# Reshaping a nanobody against Cdeb_01565

The target is Cdeb_01565, a UPF0342 protein from Caldibacillus debilis. Its binding site lies on helices, where hydrophobic side chains mingle with glutamines and a few charged residues.

Target sequence: MPEDMYEVASQLGKAIRESEEFAALKEKYDELLKDDIARKIFDDFRVLQMRLQEKQMMGQPVSDAELMDAQKLALQVQQNEKILSLIEAEQRMGTVMNEINEIFMKPLAELYKILE

Starting nanobody: QVQLVESGGGLVQAGGSLRLSCAASERSSSIYAMGWFRQAPGKEREFVAAIIWSSGRTDYADSVKGRFTISRDNNKNTISLQMNSLKPEDTAVYYCAALQGGGFGLFPYFTLHWGQGTQVTVSS

Folding the sequences together gives this model.
């Protein structure tokens, strides 16, 4: 494999670690870890969200109980400023990562011409 | 984008009834549930009732069980909350809410969307 591709990927990892978006994410996560109540709410939210995502990817139906839990848990999340701040930081980091993904996937997308 | 419009609030004497309605501005296959929450002055917003869109299954807060009934219109993106035997403790701003399913990506989240709220006041 060309050494340049892997060397550039390592440099990208360093750039991500040094980014404002990563620093904000780390800061909000560190703040959350200091608050046991917020941490518990966020952990429950993340576990449920990950389970729903897994079911969606596998084509499995989401149970009514899971959806009821999701609705109530979403309220608790929205009432907690530390959790909201963390989610906002995660969404900013996620946007950056999606944009980076589009950049490096472009050669393959062009080769296969996914559009009609 | 989903927009929620509530109606039906007002002033009623204890023991009376009100019926709230909420219409979604557009149909979306990503809406999993709709429901009602309420917020009294000086208190946090709390769950009242919900209905699962696909199955029609309902759930209620213990404080309103037997008095409130949530329903949906099968042909429209509309839910209703029939509130009977109202008490002064039911006084609050009532918010319609919709649970939108998570997207794809690095940090997908399910999201709860809100209407602007409608005031319900129950006098003794």
């Amino acid at each position: 494999m060309p050494e340049d591709m892997y060397e550039v990927a390592s440099q990208l990892g360093k750039a991500i670690r040094e980014s404002e978006e990563f620093a904000a994410l780390k800061e909000k996560y560190d703040e959350l870890l200091k608050d046991d109540i917020a941490r518990k709410i966020f952990d429950d939210f993340r576990v449920l969200q990950m389970r729903l995502q897994e079911k969606q990817m596998m084509g499995q139906p989401v149970s009514d109980a899971e959806l009821m839990d999701a609705q109530k848990l979403a309220l608790q999340v929205q009432q907690n400023e530390k959790i909201l701040s963390l989610i906002e930081a995660e969404q900013r980091m996620g946007t950056v990562m999606n944009e980076i993904n589009e950049i490096f996937m472009k050669p393959l997308a062009e080769l296969y011409k996914i559009l009609e | 984008q989903v927009q929620l419009v509530e109606s039906g609030g007002g002033l009623v004497q204890a023991g009376g009834s009100l019926r709230l309605s909420c219409a979604a501005s557009e149909r979306s296959s990503s809406i999993y549930a709709m429901g009602w929450f309420r917020q009294a002055p000086g208190k946090e917003r709390e769950f009242v009732a919900a209905i699962i869109w696909s199955s029609g299954r309902t759930d209620y807060a213990d404080s309103v069980k037997g008095r409130f009934t949530i329903s949906r219109d099968n042909n429209k993106n509309t839910i209703s909350l029939q509130m009977n035997s109202l008490k002064p403790e039911d006084t609050a701003v009532y918010y319609c809410a919709a649970l939108q399913g998570g997207g794809f990506g690095l940090f997908p989240y399910f999201t709860l969307h809100w209407g602007q709220g409608t005031q319900v006041t129950v006098s003794s």

Numbering runs sequentially along each chain, without an antibody scheme. The structures and binding effects here are model predictions, and experiments might show something different. Each trial edits the best binder so far, called the reference.

## Trial 1: Asp59 and Gly102

In this model, glutamate in place of Asp59 and histidine in place of Gly102 appear to leave the binder far worse at binding. Asp59, in CDR2, touches target Met68 and forms a salt bridge with target Lys72, while Gly102, in CDR3, has no stable contact. The variant cannot be placed reliably, so the cause is unclear.

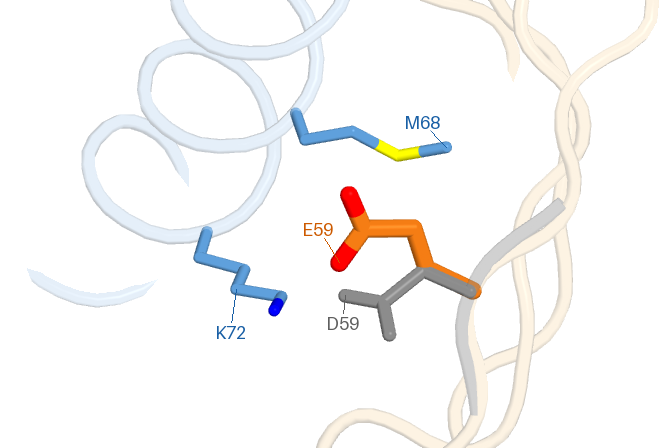
Glutamate in place of Asp59, overlaid on the reference pose near target Met68 and Lys72, with the old side chain gray, the new orange and target residues blue. These views use one predicted model apiece and draw its polar contacts as dashes; the text goes by what most predictions agree on, which may be fewer bonds.

## Trial 2: Tyr32, Gly101 and Thr111

With glycine in place of Tyr32, serine in place of Gly101 and leucine in place of Thr111, predicted binding goes up. In CDR3, Leu111 rests against target Gln78, where threonine made no lasting contact, and Ser101 grazes target Gln56. CDR1's position 32 now only brushes target Leu67, and binder Trp114 loses its hydrogen bond to target Gln78. Leucine's larger hydrophobic surface may outweigh these losses, though no edit is isolated. All three carry forward.

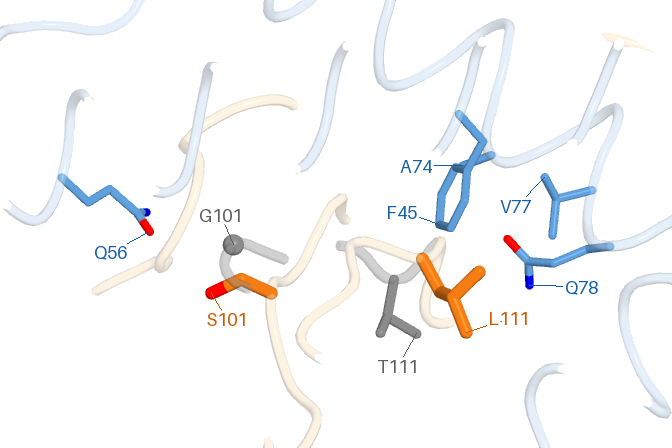
Leucine in place of Thr111 and serine in place of Gly101, near target Gln56 and Gln78.

## Trial 3: Phe110

With tyrosine in place of Phe110, modelled binding comes out stronger than for the reference. This CDR3 ring keeps target Leu52, trades its other packing for target Leu67, and gains hydrogen bonds to target Gln56 and, through the backbone, Gln49. A large ring with a polar tip plausibly suits this mix of leucines and glutamines. The edit is kept.

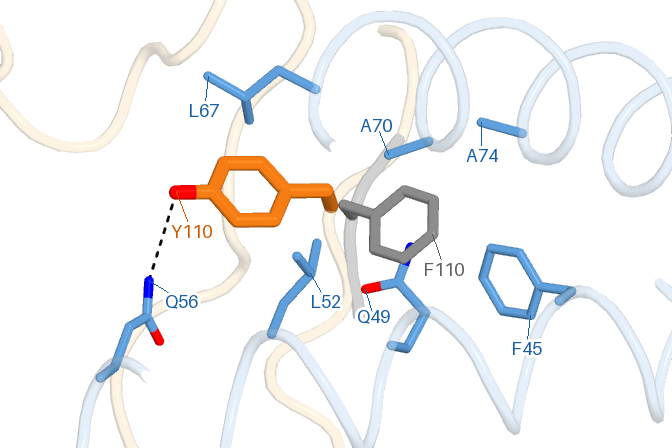
Tyrosine in place of Phe110, among target Gln49, Leu52, Gln56 and Leu67.

## Trial 4: Leu106

The variant with lysine in place of Leu106 is expected to lose affinity. Leu106, in CDR3, lies against target Met97, whereas lysine finds no steady partner. A charged side chain probably makes a poor neighbor for methionine. Leucine stays.

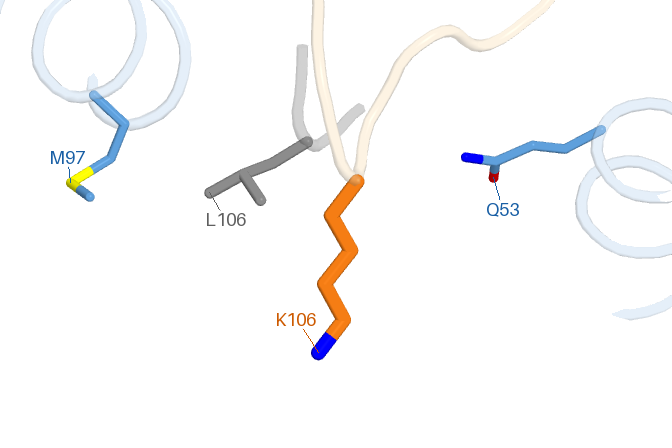
Lysine in place of Leu106, near target Gln53 and Met97.

## Trial 5: Ser55

In the model, lysine in place of Ser55 appears to weaken binding. CDR2's hydrogen bond to target Asp64 becomes a salt bridge, but CDR3 loses packing against target Leu67 and Gly94. Accommodating the longer side chain may shift the binder, costing more than the charge pair returns.

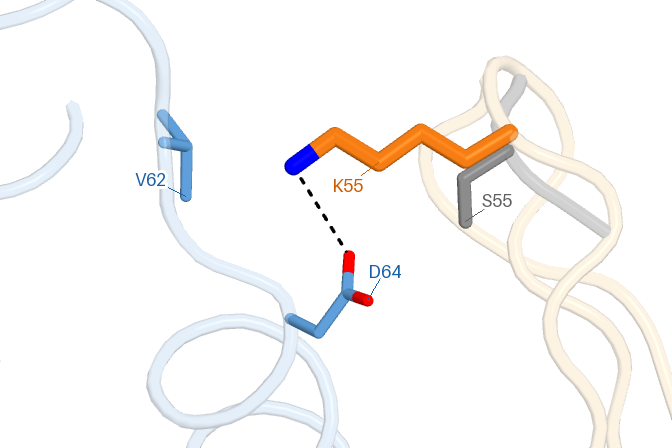
Lysine in place of Ser55, near target Val62 and Asp64.

## Trial 6: Ile52

With asparagine in place of Ile52, computed binding goes down sharply. Ile52, in CDR2, nestles against target Asp64, Leu67 and Met68. No dependable pose emerges, but a polar amide seems ill suited to this largely hydrophobic patch.

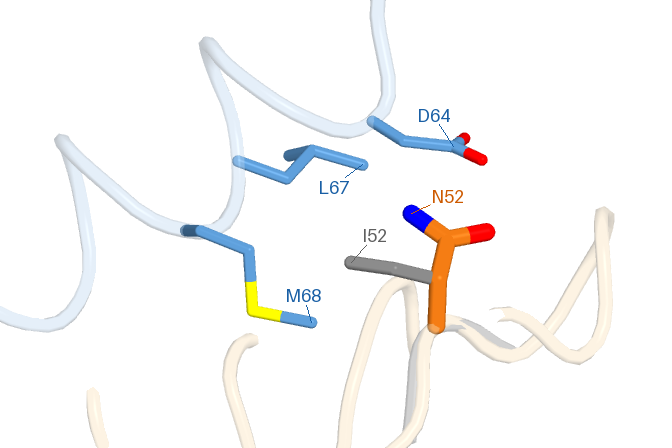
Asparagine in place of Ile52, overlaid on the reference pose near target Asp64, Leu67 and Met68.

## Trial 7: Tyr110 and Leu112

With leucine in place of Tyr110 and phenylalanine in place of Leu112, predicted binding comes out far weaker than for the reference. Leucine lacks the hydroxyl to bond with target Gln56, and phenylalanine may crowd Leu112's spot on target Ala74 and Leu75. The pose is too uncertain to confirm either idea.

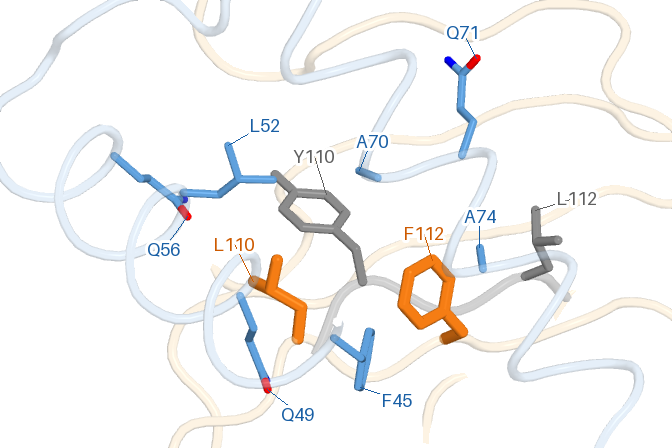
Leucine in place of Tyr110 and phenylalanine in place of Leu112, near target Leu52, Gln56 and Ala74.

## Trial 8: Ile52, Leu99 and Phe107

The variant with valine in place of Ile52, isoleucine in place of Leu99 and threonine in place of Phe107 is predicted to lose much affinity. Binder positions 52, 99 and 110 all let go of target Leu67. Where Phe107 covers target Glu90 and Gly94, threonine only skims Glu90. Thinner packing across the site is the likely cost.

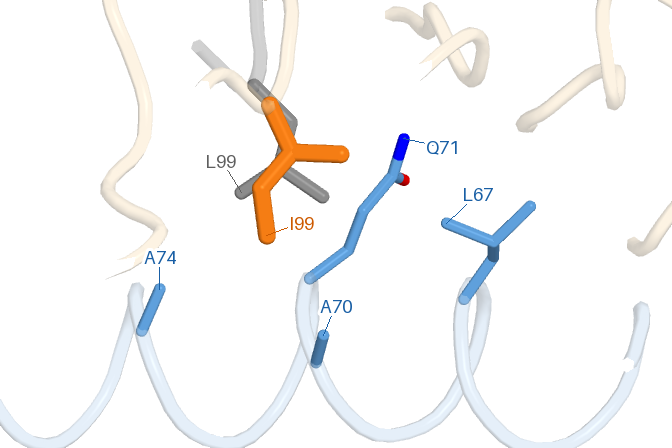
Isoleucine in place of Leu99, near target Leu67, Ala70 and Gln71.

## Trial 9: Tyr110

As modelled, histidine in place of Tyr110 leaves the binder worse at binding. Histidine hydrogen-bonds to target Gln49 and still touches Leu52, but loses target Gln56 and Leu67. The smaller ring seems unable to span the same stretch.

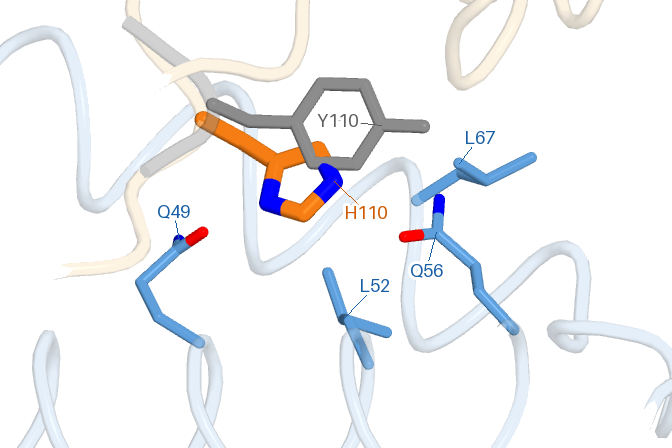
Histidine in place of Tyr110, among target Gln49, Leu52, Gln56 and Leu67.

## Trial 10: Phe107, Tyr109 and Leu111

With aspartate in place of Phe107, phenylalanine in place of Tyr109 and isoleucine in place of Leu111, predicted binding falls steeply. The new contacts are uncertain. Aspartate could repel target Glu90, and phenylalanine cannot reproduce Tyr109's hydrogen bonds to target Arg46 and Glu90.

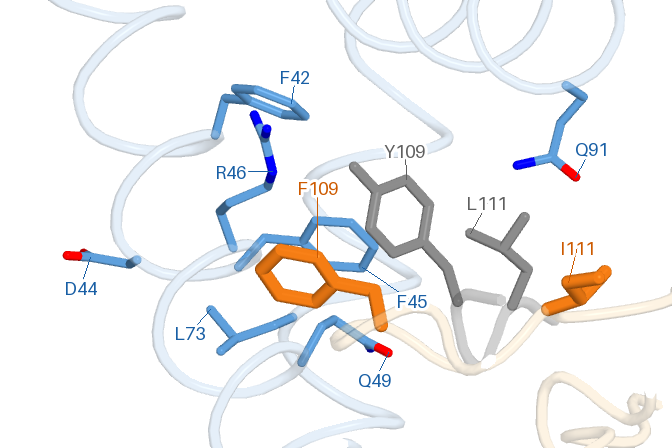
Phenylalanine in place of Tyr109 and isoleucine in place of Leu111, overlaid on the reference pose near target Phe45 and Arg46.

## Trial 11: Gly32, Tyr109 and Leu111

With alanine in place of Gly32 and phenylalanine in place of both Tyr109 and Leu111, computed binding comes out much weaker, with no trustworthy pose. Tyr109's hydroxyl is again missing, and a ring may fit badly where Leu111 meets target Phe45, Gln78 and Ile87.

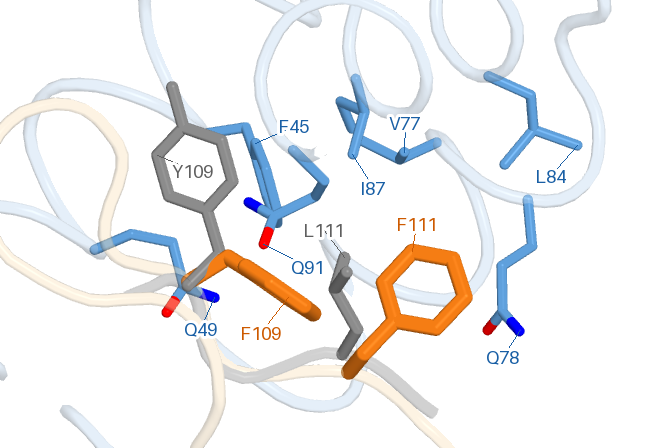
Phenylalanine in place of Tyr109 and Leu111, near target Phe45, Gln78 and Ile87.

## Trial 12: Ser55 and Leu111

The variant with phenylalanine in place of Ser55 and tyrosine in place of Leu111 is expected to lose considerable affinity. Both edits add bulk, and the first removes a hydrogen-bond partner for target Asp64. Without a settled pose, neither can be singled out.

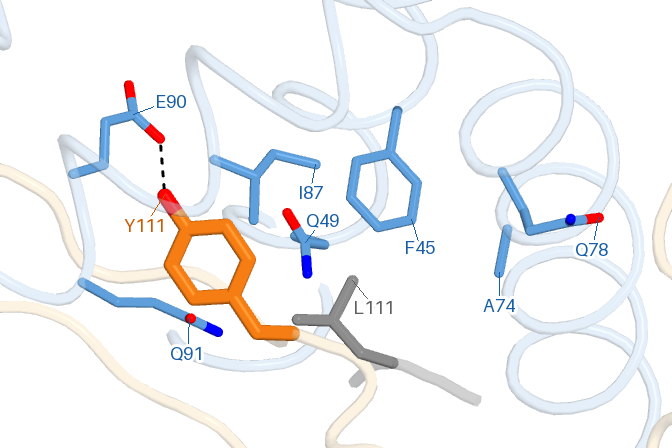
Tyrosine in place of Leu111, near target Phe45, Gln78 and Ile87.

## Trial 13: Tyr109 and Leu112

In this model, alanine in place of Tyr109 and tyrosine in place of Leu112 appear to make binding far worse. Alanine retains only target Phe45, surrendering Tyr109's hydrogen bonds and broad packing. Tyr112 gains a hydrogen bond to target Gln71 but leaves Leu75. New contacts elsewhere in CDR3 apparently cannot compensate.

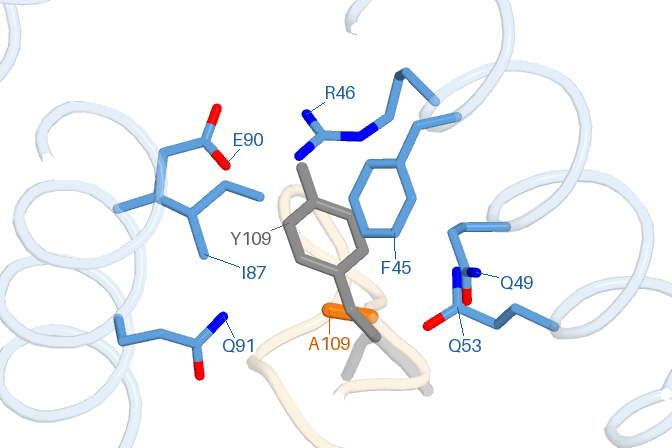
Alanine in place of Tyr109, near target Phe45, Arg46 and Glu90.

## Trial 14: Ile52, Ser101 and Leu111

With valine in place of Ile52, glycine in place of Ser101 and tyrosine in place of Leu111, modelled binding drops sharply. The pose is unresolved. Ser101 has no firm contact to lose, so suspicion falls on disturbed packing at the other two positions.

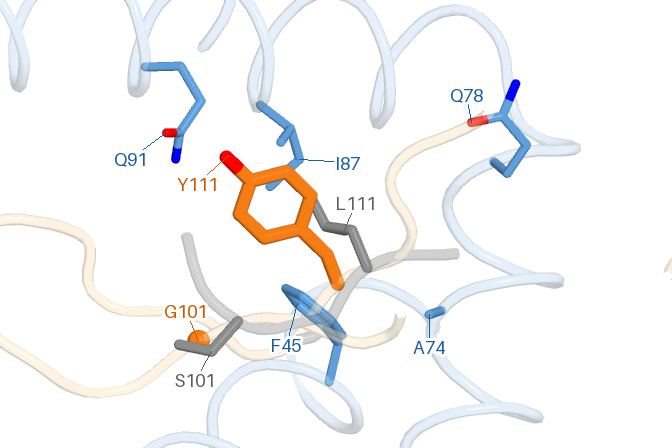
Tyrosine in place of Leu111 and glycine in place of Ser101, with target Phe45, Gln78 and Ile87.

## Trial 15: Tyr109, Tyr110 and Leu111

With phenylalanine in place of Tyr109, glutamate in place of Tyr110 and isoleucine in place of Leu111, predicted binding comes out far weaker. There is no reliable structure to inspect, but a charge beside target Leu52 and Leu67 could compound the loss of both hydroxyls.

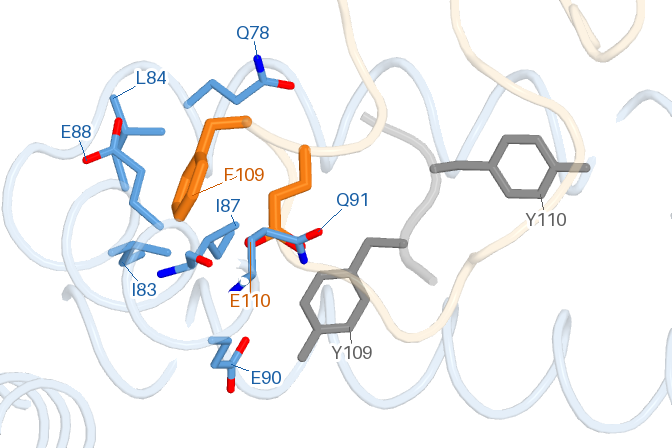
Phenylalanine in place of Tyr109 and glutamate in place of Tyr110, overlaid on the reference pose with target Ile87 and Glu90.

## Trial 16: Tyr110, Leu111 and Leu112

The variant with phenylalanine in place of Tyr110, Leu111 and Leu112 is predicted to lose much affinity. The two leucines lie along target Ala74, Leu75 and Gln78, where rigid rings may be too bulky, though the variant's placement is uncertain.

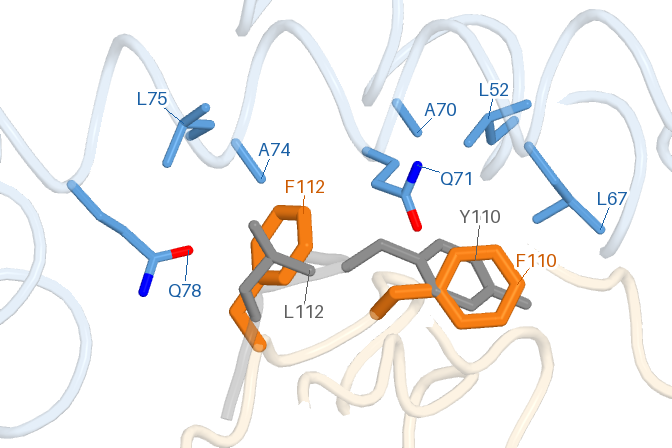
Phenylalanine in place of Tyr110 and Leu112, overlaid on the reference pose near target Leu52, Ala74 and Leu75.

## Trial 17: Arg57 and Leu111

As modelled, glutamine in place of Arg57 and glycine in place of Leu111 leave binding far worse, with no clear pose. CDR2 loses a positive charge beside target Asp64, and glycine has no side chain to offer target Phe45 and Ile87. Either could matter.

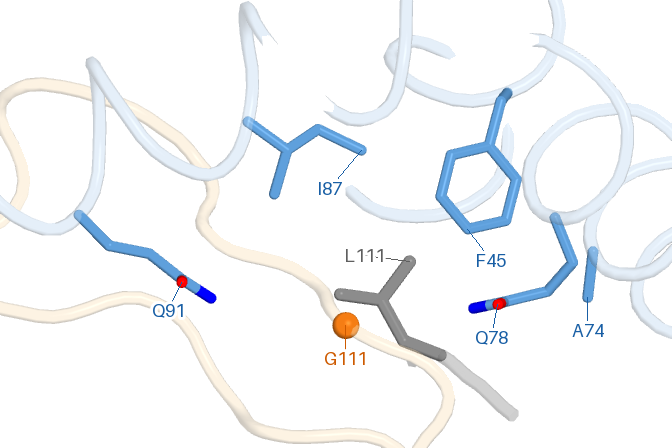
Glycine in place of Leu111, near target Phe45, Gln78 and Ile87.

## Trial 18: Ala33 and Pro108

With serine in place of Ala33 and asparagine in place of Pro108, computed binding goes up. Ser33, in CDR1, hydrogen-bonds to target Gln71, where alanine had no regular contact. Position 108 exchanges packing against target Gln53 for a backbone hydrogen bond, although binder Phe107 loses one to target Gln91. Either new bond may help, and both edits join the reference.

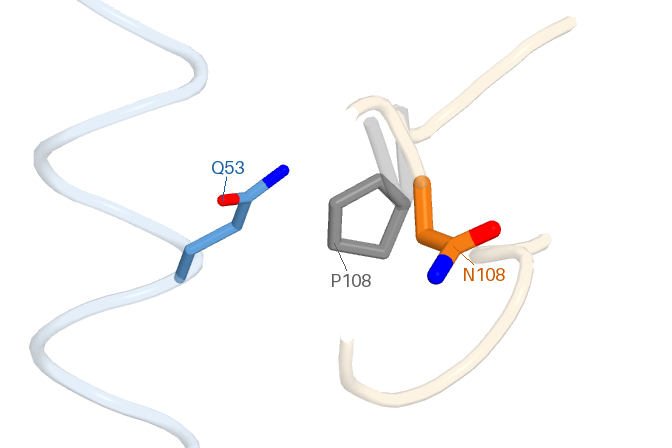
Asparagine in place of Pro108, beside target Gln53.

## Trial 19: Ser101 and Phe104

With threonine in place of Ser101 and leucine in place of Phe104, predicted binding comes out stronger than for the reference. Their own contacts explain little: position 101 grazes target Gln56, and 104 still leans on target Gln56 and Met57. Binder Gly105 gains a backbone hydrogen bond to target Gln53, suggesting a better-seated loop. Both edits are kept.

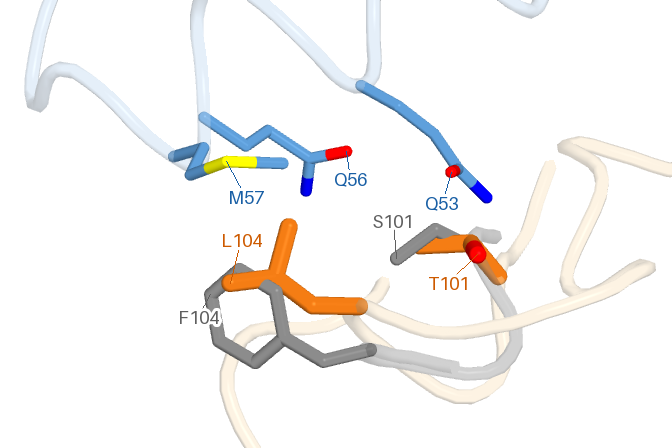
Leucine in place of Phe104 and threonine in place of Ser101, near target Gln53, Gln56 and Met57.

## What this target wants

The best design combines the edits of trials 2, 3, 18 and 19, and is predicted to bind far better than the starting nanobody.

Final sequence: QVQLVESGGGLVQAGGSLRLSCAASERSSSIGSMGWFRQAPGKEREFVAAIIWSSGRTDYADSVKGRFTISRDNNKNTISLQMNSLKPEDTAVYYCAALQTGGLGLFNYYLLHWGQGTQVTVSS

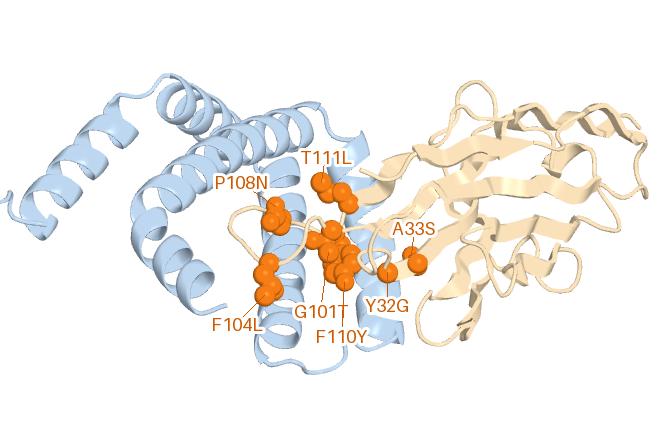
The final complex, with the target pale blue, the binder pale orange and changed side chains as orange spheres.

The predictions favor a CDR3 that pairs hydrophobic packing with hydrogen bonds. Binder Tyr109 lies on target Phe45 and Ile87 and bonds to Glu90, while at 110 tyrosine outperforms both phenylalanine and histidine. Leucine suits binder position 106, against target Met97. Binder Leu99, Phe107, Leu111 and Leu112 also carry the interface, though they are edited only in combinations.

In CDR2, the predictions favor hydrophobic Ile52 against target Leu67 and Met68, and small, polar Ser55 beside target Asp64. Hydrogen bonds to target Gln53 and Gln71 accompany further gains.

They disfavor lysine at binder positions 55 and 106, asparagine at 52, and combinations that strip Tyr109's hydroxyl, shrink Phe107 or put aromatic rings at 111 or 112.